# Redesigning a nanobody against an AraC family regulator

The target is an AraC family transcriptional regulator from Bacillaceae, possibly just one of its domains.

Target sequence: MKLLIQEAANKSLPALKLVGFRVLCRSGEEYVEEIPKAVDQLFVQKSEIPHVVTSNGYYGVFMVDACHPDVDGYWVCMEVGEFGELPEGMEELTIPEQTYATITYQGPHTYIMKAYRELHDWISKKGCERLLNTWHLEKYSAFPSSDKHLDVELYDTIRRGVIDGK

Starting nanobody, numbered sequentially rather than by an antibody scheme: QVQLQESGGGLVQAGGSLRLSCAASGTLSNFYRMGWYRQAPGKERELVASINSRGKTYYADSVKGRFTISRDNAKNTVYLQMNSLKPEDTAVYYCAVRDYFEFRFSDENAYWGQGTQVTVSS

Modelled complex:
């Protein structure tokens, strides 16, 4: 029942190396069902991934407004320091160095769009440009014990060099 | 809520042309991709072509050079110009719109049209 949306901020991250599952569905209804299954499978197999940076959480990753089917879908992944032997059914994904607007959301999964709206409003008020055809992130600090409550940091990719007027 | 209406299908001789249209009505997000898929009898639905909100396109290898996707943002309409049609292009063609938020909520996600039949006679 508790809903918390924290202050938006900006953040630059170095390139990320990710290992996990690509979820590709025909509809949002299928994604809502299939993404939690992929997260559960990632949890079961995470000990098979060499060089994991942090083992208590994961990333959701997707490409915004892309047209090429090879980047279609939602990836559920662990960050690694280096790529090694790839577990059965998993893929490697590299995210380039990017700058993000970020916001933290804690609450029911059904209200996550309120956090996205607040983040997008903040980006607009700062005069920043959201990028399309780029990777966007959702950083989960823990694997869920219930799939109805989220604790997630949202990362909207923005154009470098426009942050805070600097 | 988005409604999609396809038109332009029909029967055509091999080597002929058709132009499919798909008009979208309702509220769309700022970040939507439109595409055409097809499903032949006994086969899985496959992506034929897509176009993102900035006009960048993708084509399946089987249709490159023969099909052209385009969009008219003022009319919220996507088109598929199909030239040099072959009997293997025979299928039901579906229009789809995908939002980058499709992973979050079913009501704000991809929408599919009813389909329009394209039949190419030899």
């Amino acid at each position: 029942m508790k809903l918390l949306i924290q202050e938006a901020a900006n953040k630059s991250l170095p390139a990320l190396k990710l290992v996990g599952f690509r979820v590709l569905c025909r509809s949002g209804e299928e994604y809502v069902e299939e993404i939690p299954k992929a997260v559960d499978q990632l949890f079961v197999q995470k000990s098979e991934i060499p060089h994991v940076v942090t083992s208590n959480g994961y990333y959701g990753v997707f490409m915004v407004d892309a047209c090429h089917p090879d980047v279609d879908g939602y990836w559920v992944c662990m960050e690694v320091g280096e790529f090694g032997e790839l577990p059965e059914g998993m893929e490697e994904l590299t995210i380039p160095e990017q700058t993000y607007a970020t916001i933290t959301y804690q609450g029911p999964h059904t209200y996550i769009m309120k956090a996205y709206r607040e983040l997008h409003d903040w980006i607009s008020k700062k005069g920043c440009e959201r990028l399309l055809n780029t990777w966007h992130l959702e950083k989960y600090s823990a694997f869920p014990s219930s799939d109805k409550h989220l604790d997630v940091e949202l990362y909207d990719t923005i154009r470098r060099g426009v942050i805070d007027g600097k | 809520q988005v409604q999609l209406q396809e038109s332009g299908g029909g029967l055509v001789q091999a080597g002929g042309s058709l132009r499919l249209s798909c008009a979208a009505s309702g509220t769309l997000s700022n970040f939507y991709r439109m595409g055409w898929y097809r499903q032949a009898p006994g086969k899985e639905r496959e992506l034929v072509a897509s176009i993102n909100s900035r006009g960048k396109t993708y084509y399946a290898d089987s249709v490159k050079g023969r099909f052209t996707i385009s969009r008219d943002n003022a009319k919220n309409t996507v088109y598929l110009q199909m030239n040099s049609l072959k009997p293997e292009d025979t299928a039901v063609y579906y229009c789809a719109v995908r939002d980058y938020f499709e992973f979050r909520f079913s009501d704000e996600n991809a929408y599919w049209g009813q389909g329009t039949q394209v039949t190419v006679s030899s």

All structures and binding changes here are computational predictions, and none has been measured.

Step 1. Problem: The binder's Tyr58, in CDR2, rests against target His68 and Pro69. Would changing tyrosine 58 to lysine make the nanobody bind any differently? Solution: Yes, it is predicted to bind more weakly, so the starting design remains the parent sequence. The variant has no reliable pose to inspect, but a flexible, charged chain may be a poor replacement for a flat ring beside these two cyclic residues.

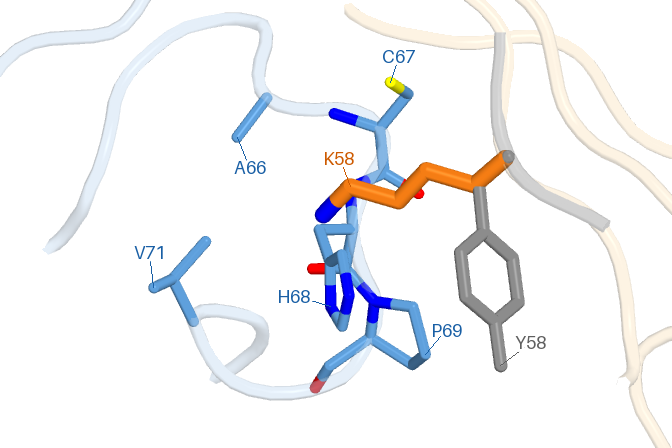
Tyrosine 58 to lysine, overlaid on the parent pose near target His68 and Pro69, with the old side chain gray, the new one orange and target residues blue. The close-ups each come from a single predicted structure, whose polar contacts are dashed; the text follows the consensus of the predictions, so the two can differ.

Step 2. Problem: Three binder substitutions come together: tyrosine 58 to valine, arginine 104 to lysine and glutamate 108 to aspartate. Tyr58 lies on target His68 and Pro69, while Glu108 has no lasting contact. Arg104, in CDR3, forms a salt bridge with target Glu138, hydrogen bonds to Tyr74 and Tyr140, and touches Ile112. How does the bound state respond? Solution: It is predicted to be destabilised, and the parent sequence stays. With no trustworthy pose, the loss cannot be assigned to any one change.

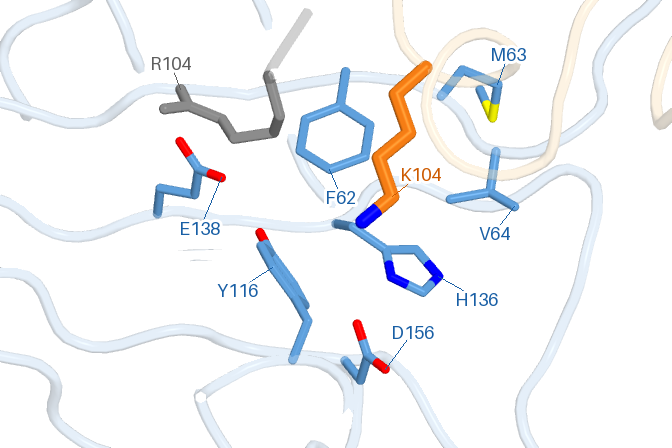
Arginine 104 to lysine, overlaid on the parent pose near target Phe62, Tyr116 and Glu138.

Step 3. Problem: The binder's Glu108, in CDR3, has no steady partner on the target. Is complex formation favoured or disfavoured by glutamate 108 to lysine? Solution: Favoured, in the prediction, and the substitution is kept. Lys108 only grazes target Ser27, but the nanobody shifts. Binder Tyr100 gains contacts with target Asp65 and Asp72, and binder Phe103 with target His120, while binder Phe101 leaves target Met113 and His120. The charge reversal may therefore act through the overall pose.

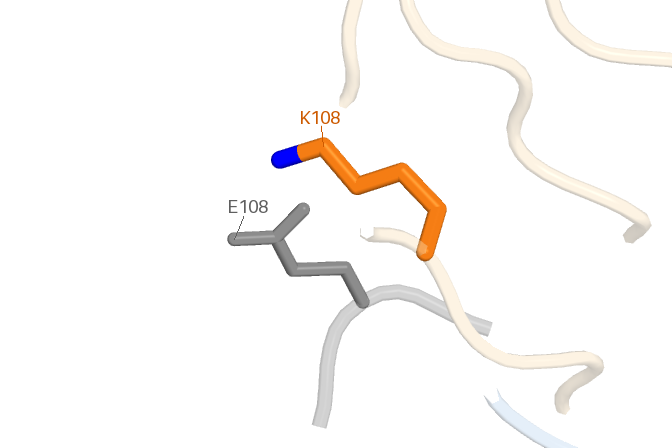
Glutamate 108 to lysine, shown in the variant's pose, with no target residue close enough to draw.

Step 4. Problem: The binder's Tyr32, in CDR1, only brushes target Asp65, and its Phe101 now lacks a stable contact. Does changing tyrosine 32 to glycine and phenylalanine 101 to tyrosine favour or disfavour binding? Solution: The pair favours predicted binding, and both are carried forward. Gly32 skims target Asp65, and Tyr101 skims target Gly28. Binder Arg33 gains a backbone hydrogen bond to target Asp65, although binder Tyr100 loses its bond to target Asp72. Glycine may let the neighbouring backbone settle, but neither substitution is tested alone.

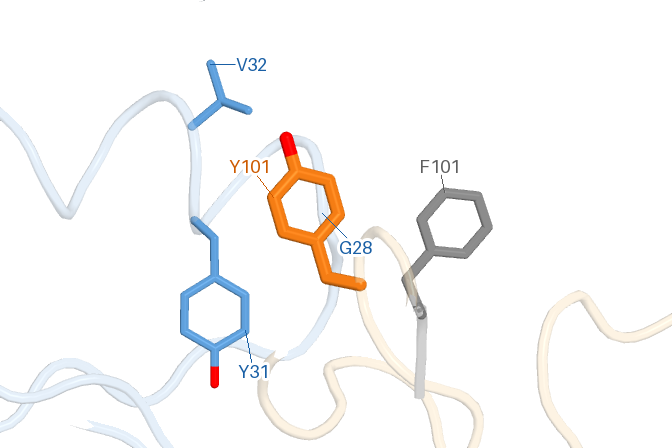
Phenylalanine 101 to tyrosine, shown in the variant's pose with target Gly28, Tyr31 and Val32.

Step 5. Problem: Binder Tyr100 lies against target Val64 and Asp65. Binder Arg104 now touches target Phe62, Met113 and Tyr116 while pairing with Glu138. Can we change tyrosine 100 to leucine and arginine 104 to lysine without losing binding? Solution: No, binding is expected to drop, and neither is kept. Leu100 meets target Asp65 and Leu132. Lys104 retains the salt bridge but packs against target Tyr74 and Glu138 instead of its former neighbours. Either change in packing could be responsible.

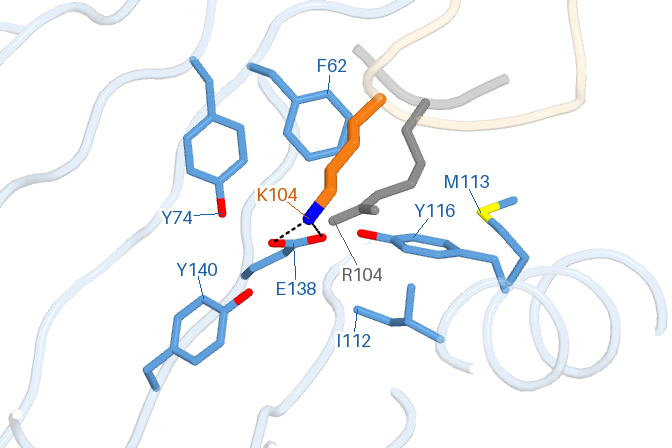
Arginine 104 to lysine among target Phe62, Tyr74, Met113 and Glu138.

Step 6. Problem: Binder Arg104 has the same contacts with target Phe62, Met113, Tyr116 and Glu138. With arginine 104 to lysine alone, does the nanobody hold on as well as before? Solution: No, its modelled hold is weaker, so arginine stays. Lys104 touches only target Glu138 and forms no salt bridge. In this pose, arginine's reach and broad guanidinium group appear to supply something that positive charge alone does not.

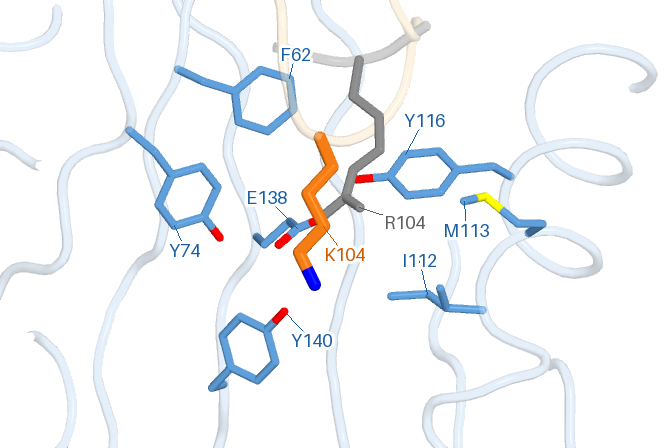
Arginine 104 to lysine beside target Met113, Tyr116 and Glu138.

Step 7. Problem: The binder's Glu102, in CDR3, makes no persistent target contact. Would glutamate 102 to arginine alter binding? Solution: Yes, predicted binding weakens, and the parent sequence is unchanged. Arg102 makes a backbone hydrogen bond to target Arg130, while binder Tyr58 trades a hydrogen bond to target His68 for packing against Pro69. Bringing two arginines together may cost more than the new bond returns.

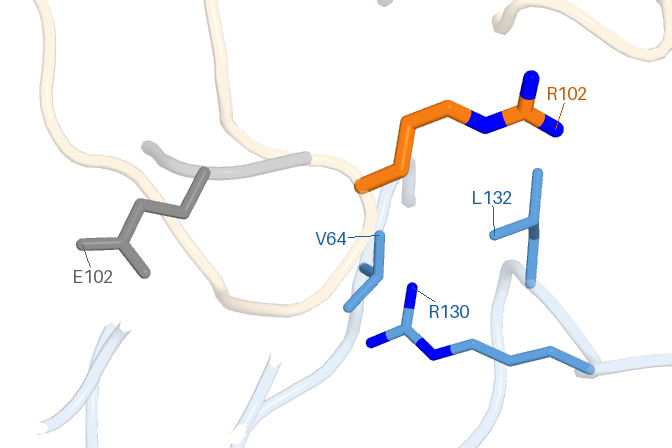
Glutamate 102 to arginine, shown in the variant's pose with target Val64, Arg130 and Leu132.

Step 8. Problem: Binder Arg33, in CDR1, hydrogen bonds with target Asp65 and Ala66, lies against Cys67 and Pro69, and pairs with Asp72. Binder Arg104 still pairs with target Glu138 amid Phe62, Met113 and Tyr116. What do arginine 33 to aspartate and arginine 104 to phenylalanine do to the bound state? Solution: It is strongly destabilised in the prediction, and both are discarded. No dependable pose emerges. Removing two salt bridges and placing an acid near target Asp72 are plausible causes, though their shares are unknown.

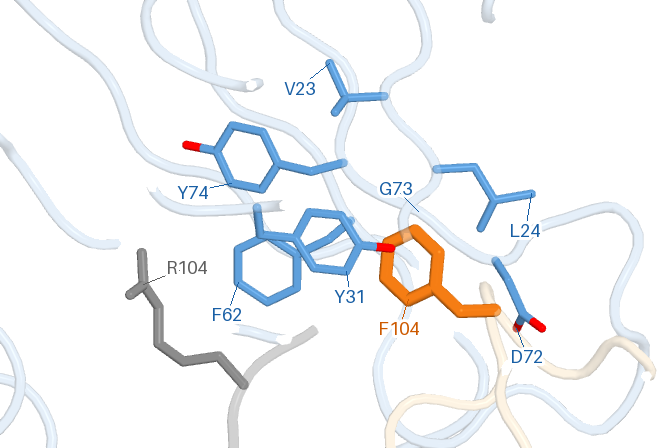
Arginine 104 to phenylalanine, overlaid on the parent pose near target Tyr31, Phe62 and Tyr74.

Step 9. Problem: Three adjacent CDR3 residues change: phenylalanine 103 to glycine, arginine 104 to lysine and phenylalanine 105 to tyrosine. Phe103 touches target Met113 and His120, Arg104 sits as before by target Glu138, and Phe105 contacts target Tyr31, Ile35, Phe62 and Tyr74. Is complex formation favoured or disfavoured? Solution: It is predicted to be favoured, and all three enter the parent sequence. The pose shifts, with Gly103 making only glancing contacts. Lys104 lies against target Ile35 and Tyr74, makes a backbone hydrogen bond to Glu138 and pairs with Asp147. Tyr105 meets target His109, Ile112 and Leu150 and hydrogen bonds to Asp147. Binder Tyr101 now engages target Tyr31, Phe62 and Asp72. Since lysine alone is unfavourable, its fit probably depends on the rearranged loop.

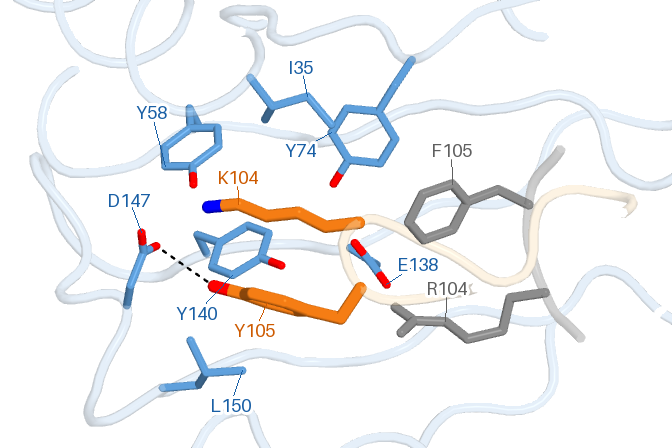
Arginine 104 to lysine and phenylalanine 105 to tyrosine, shown in the variant's pose with target Ile35, Tyr74, Asp147 and Leu150.

Step 10. Problem: Binder Tyr100 still rests on target Val64 and Asp65. Can we now change tyrosine 100 to leucine without sacrificing binding? Solution: No, computed binding falls, and tyrosine is retained. Leu100 again swaps target Val64 for Leu132, and binder Tyr101 loses its contacts with target Tyr31 and Asp72. The branched side chain may unsettle this stretch of the loop.

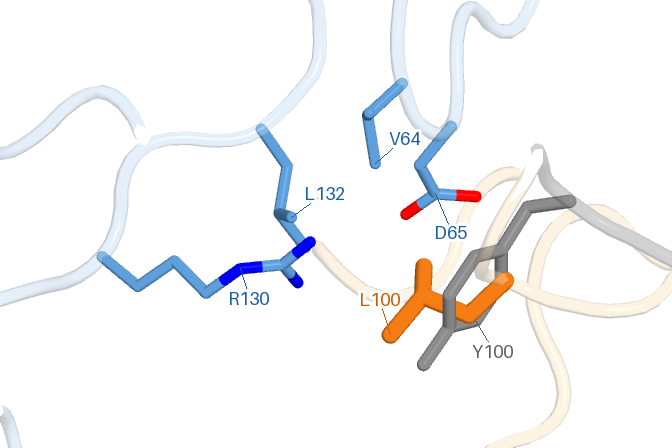
Tyrosine 100 to leucine beside target Val64, Asp65 and Leu132.

Step 11. Problem: The binder's Asn30, in CDR1, has no regular contact with the target. Does the asparagine 30 to serine variant hold on as well as the parent sequence? Solution: No, it is predicted to hold on far less well and is dropped. Ser30 has no steady contact either, yet binder Tyr101 loses its hold on target Tyr31 and Asp72. An indirect effect on loop shape is possible, but the local contacts do not explain so large a loss.

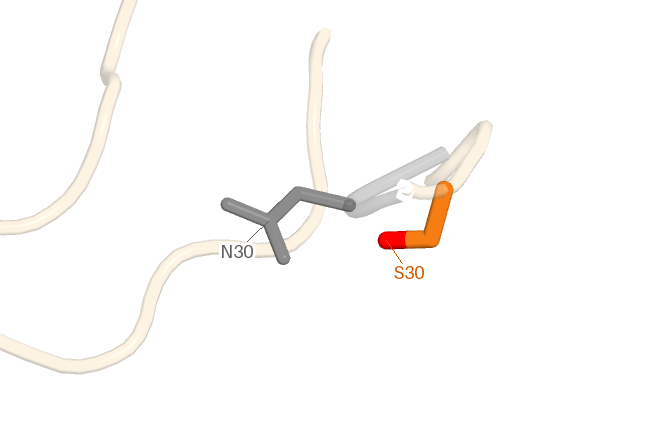
Asparagine 30 to serine, with no target residue near enough to show.

Step 12. Problem: Binder Arg33 contacts target Asp65, Ala66 and Cys67 and forms a salt bridge with Asp72. Would arginine 33 to glutamate change how strongly the nanobody binds? Solution: Yes, modelled binding is much weaker, so arginine remains. Glu33 keeps only the backbone hydrogen bond to target Asp65. The pose moves, and binder Arg54 loses target Glu129 and Leu132. Repulsion from target Asp72 is a likely cause, consistent with the aspartate variant in step 8.

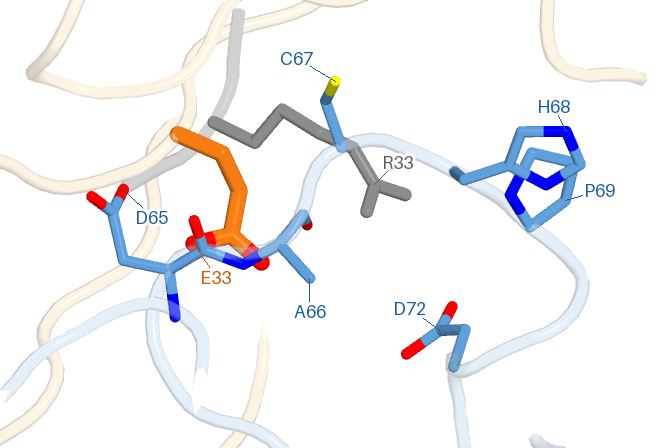
Arginine 33 to glutamate beside target Asp65, Ala66, Cys67 and Asp72.

Step 13. Problem: Binder Lys104 contacts target Ile35, Tyr74 and Glu138 and pairs with Asp147. How does lysine 104 to valine affect the bound state? Solution: The computed bound state is destabilised, and lysine stays. Val104 preserves the packing and backbone hydrogen bond but cannot form a salt bridge. Binder Tyr105 also loses target Ile112 and its bond to Asp147. Hydrophobic contact alone seems insufficient beside these acidic residues.

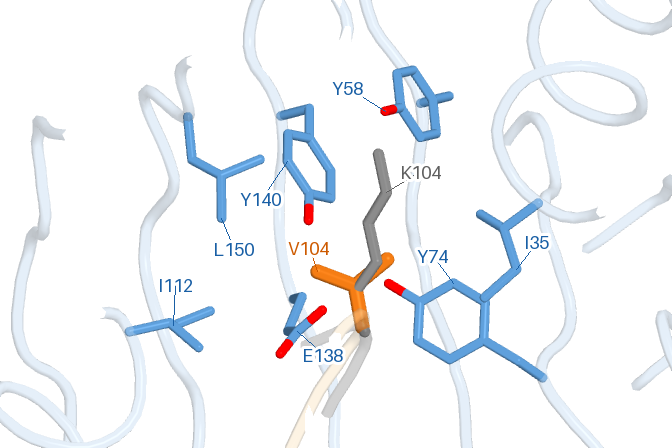
Lysine 104 to valine among target Ile35, Tyr74, Glu138 and Tyr140.

Step 14. Problem: The binder's Asp99, in CDR3, has no consistent target partner. Does aspartate 99 to glutamate favour or disfavour binding? Solution: It favours binding in the prediction and is adopted. Glu99 also lacks a partner, but binder Leu47, Lys56 and Glu102 gain contacts with target His68, Asn133 and His120, respectively. The benefit appears indirect, and the contacts do not reveal how one extra methylene produces it.

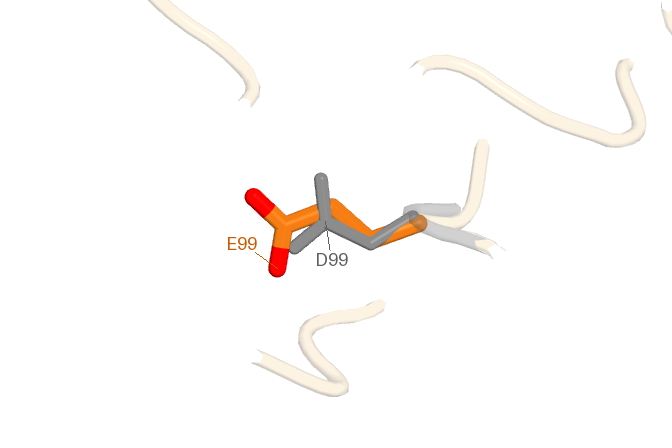
Aspartate 99 to glutamate, with no target residue within drawing range.

Step 15. Problem: Binder Tyr100 sits against target Val64 and Asp65. Can we change tyrosine 100 to methionine without giving up binding? Solution: Yes, binding is expected to improve, and methionine is kept. Met100 preserves both contacts, and binder Tyr101 gains a backbone-to-backbone hydrogen bond with target Val64, although binder Glu102 loses its bond to target His120. Unlike leucine, unbranched methionine may follow this surface while letting the backbones approach.

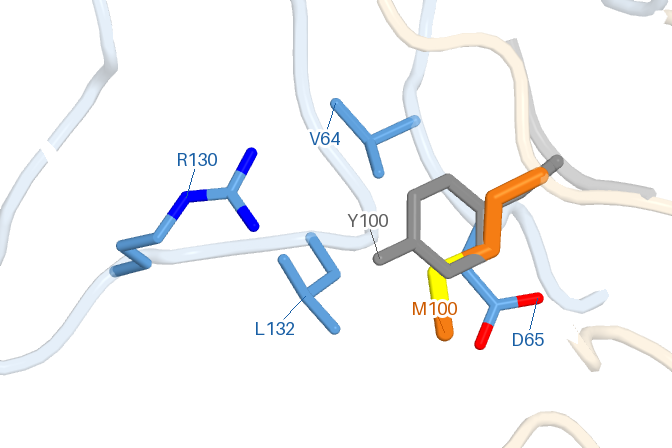
Tyrosine 100 to methionine beside target Val64, Asp65, Arg130 and Leu132.

The design from step 15 is the best overall and is predicted to bind far better than the starting nanobody, with a confidently modelled interface.

Final sequence: QVQLQESGGGLVQAGGSLRLSCAASGTLSNFGRMGWYRQAPGKERELVASINSRGKTYYADSVKGRFTISRDNAKNTVYLQMNSLKPEDTAVYYCAVREMYEGKYSDKNAYWGQGTQVTVSS

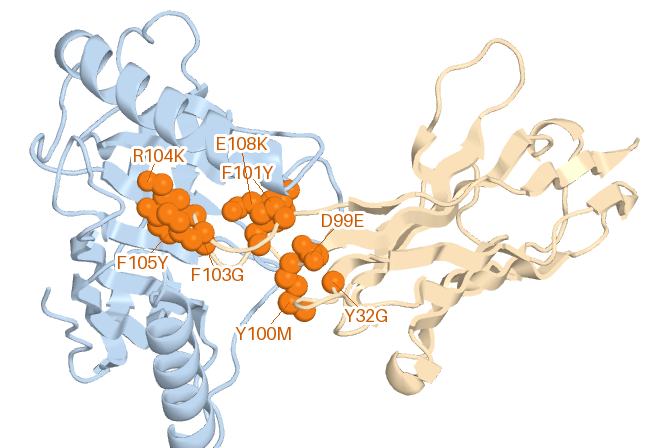
The final complex, with the target pale blue, the binder pale orange and side chains that differ from the start as orange spheres.

What does this target want? Along its loop from Val64 to Asp72, the predictions favour arginine at binder position 33, which combines hydrogen bonds with a salt bridge. The binder's Ser50, Asn52 and Ser53 add hydrogen bonds to that loop, its Tyr58 supplies a ring against target His68, and its Arg98 also pairs with target Asp72.

In CDR3, they favour flexible methionine at 100 and tyrosines at 101 and 105, which both pack and hydrogen bond. Position 104 suits a long, positive side chain: arginine in the earlier loop, or lysine alongside Gly103 and Tyr105. In the final model, that lysine packs against target Ile35, Tyr74 and Tyr140 and hydrogen bonds to the target's Tyr58, though its salt bridge is gone.

The predictions argue against an acid at binder position 33, lysine at 58, leucine at 100, valine at 104 and, in the earlier pose, arginine at 102. They also favour the binder's Asn30, Glu99 and Lys108, so a residue with little direct contact should not be assumed free to change.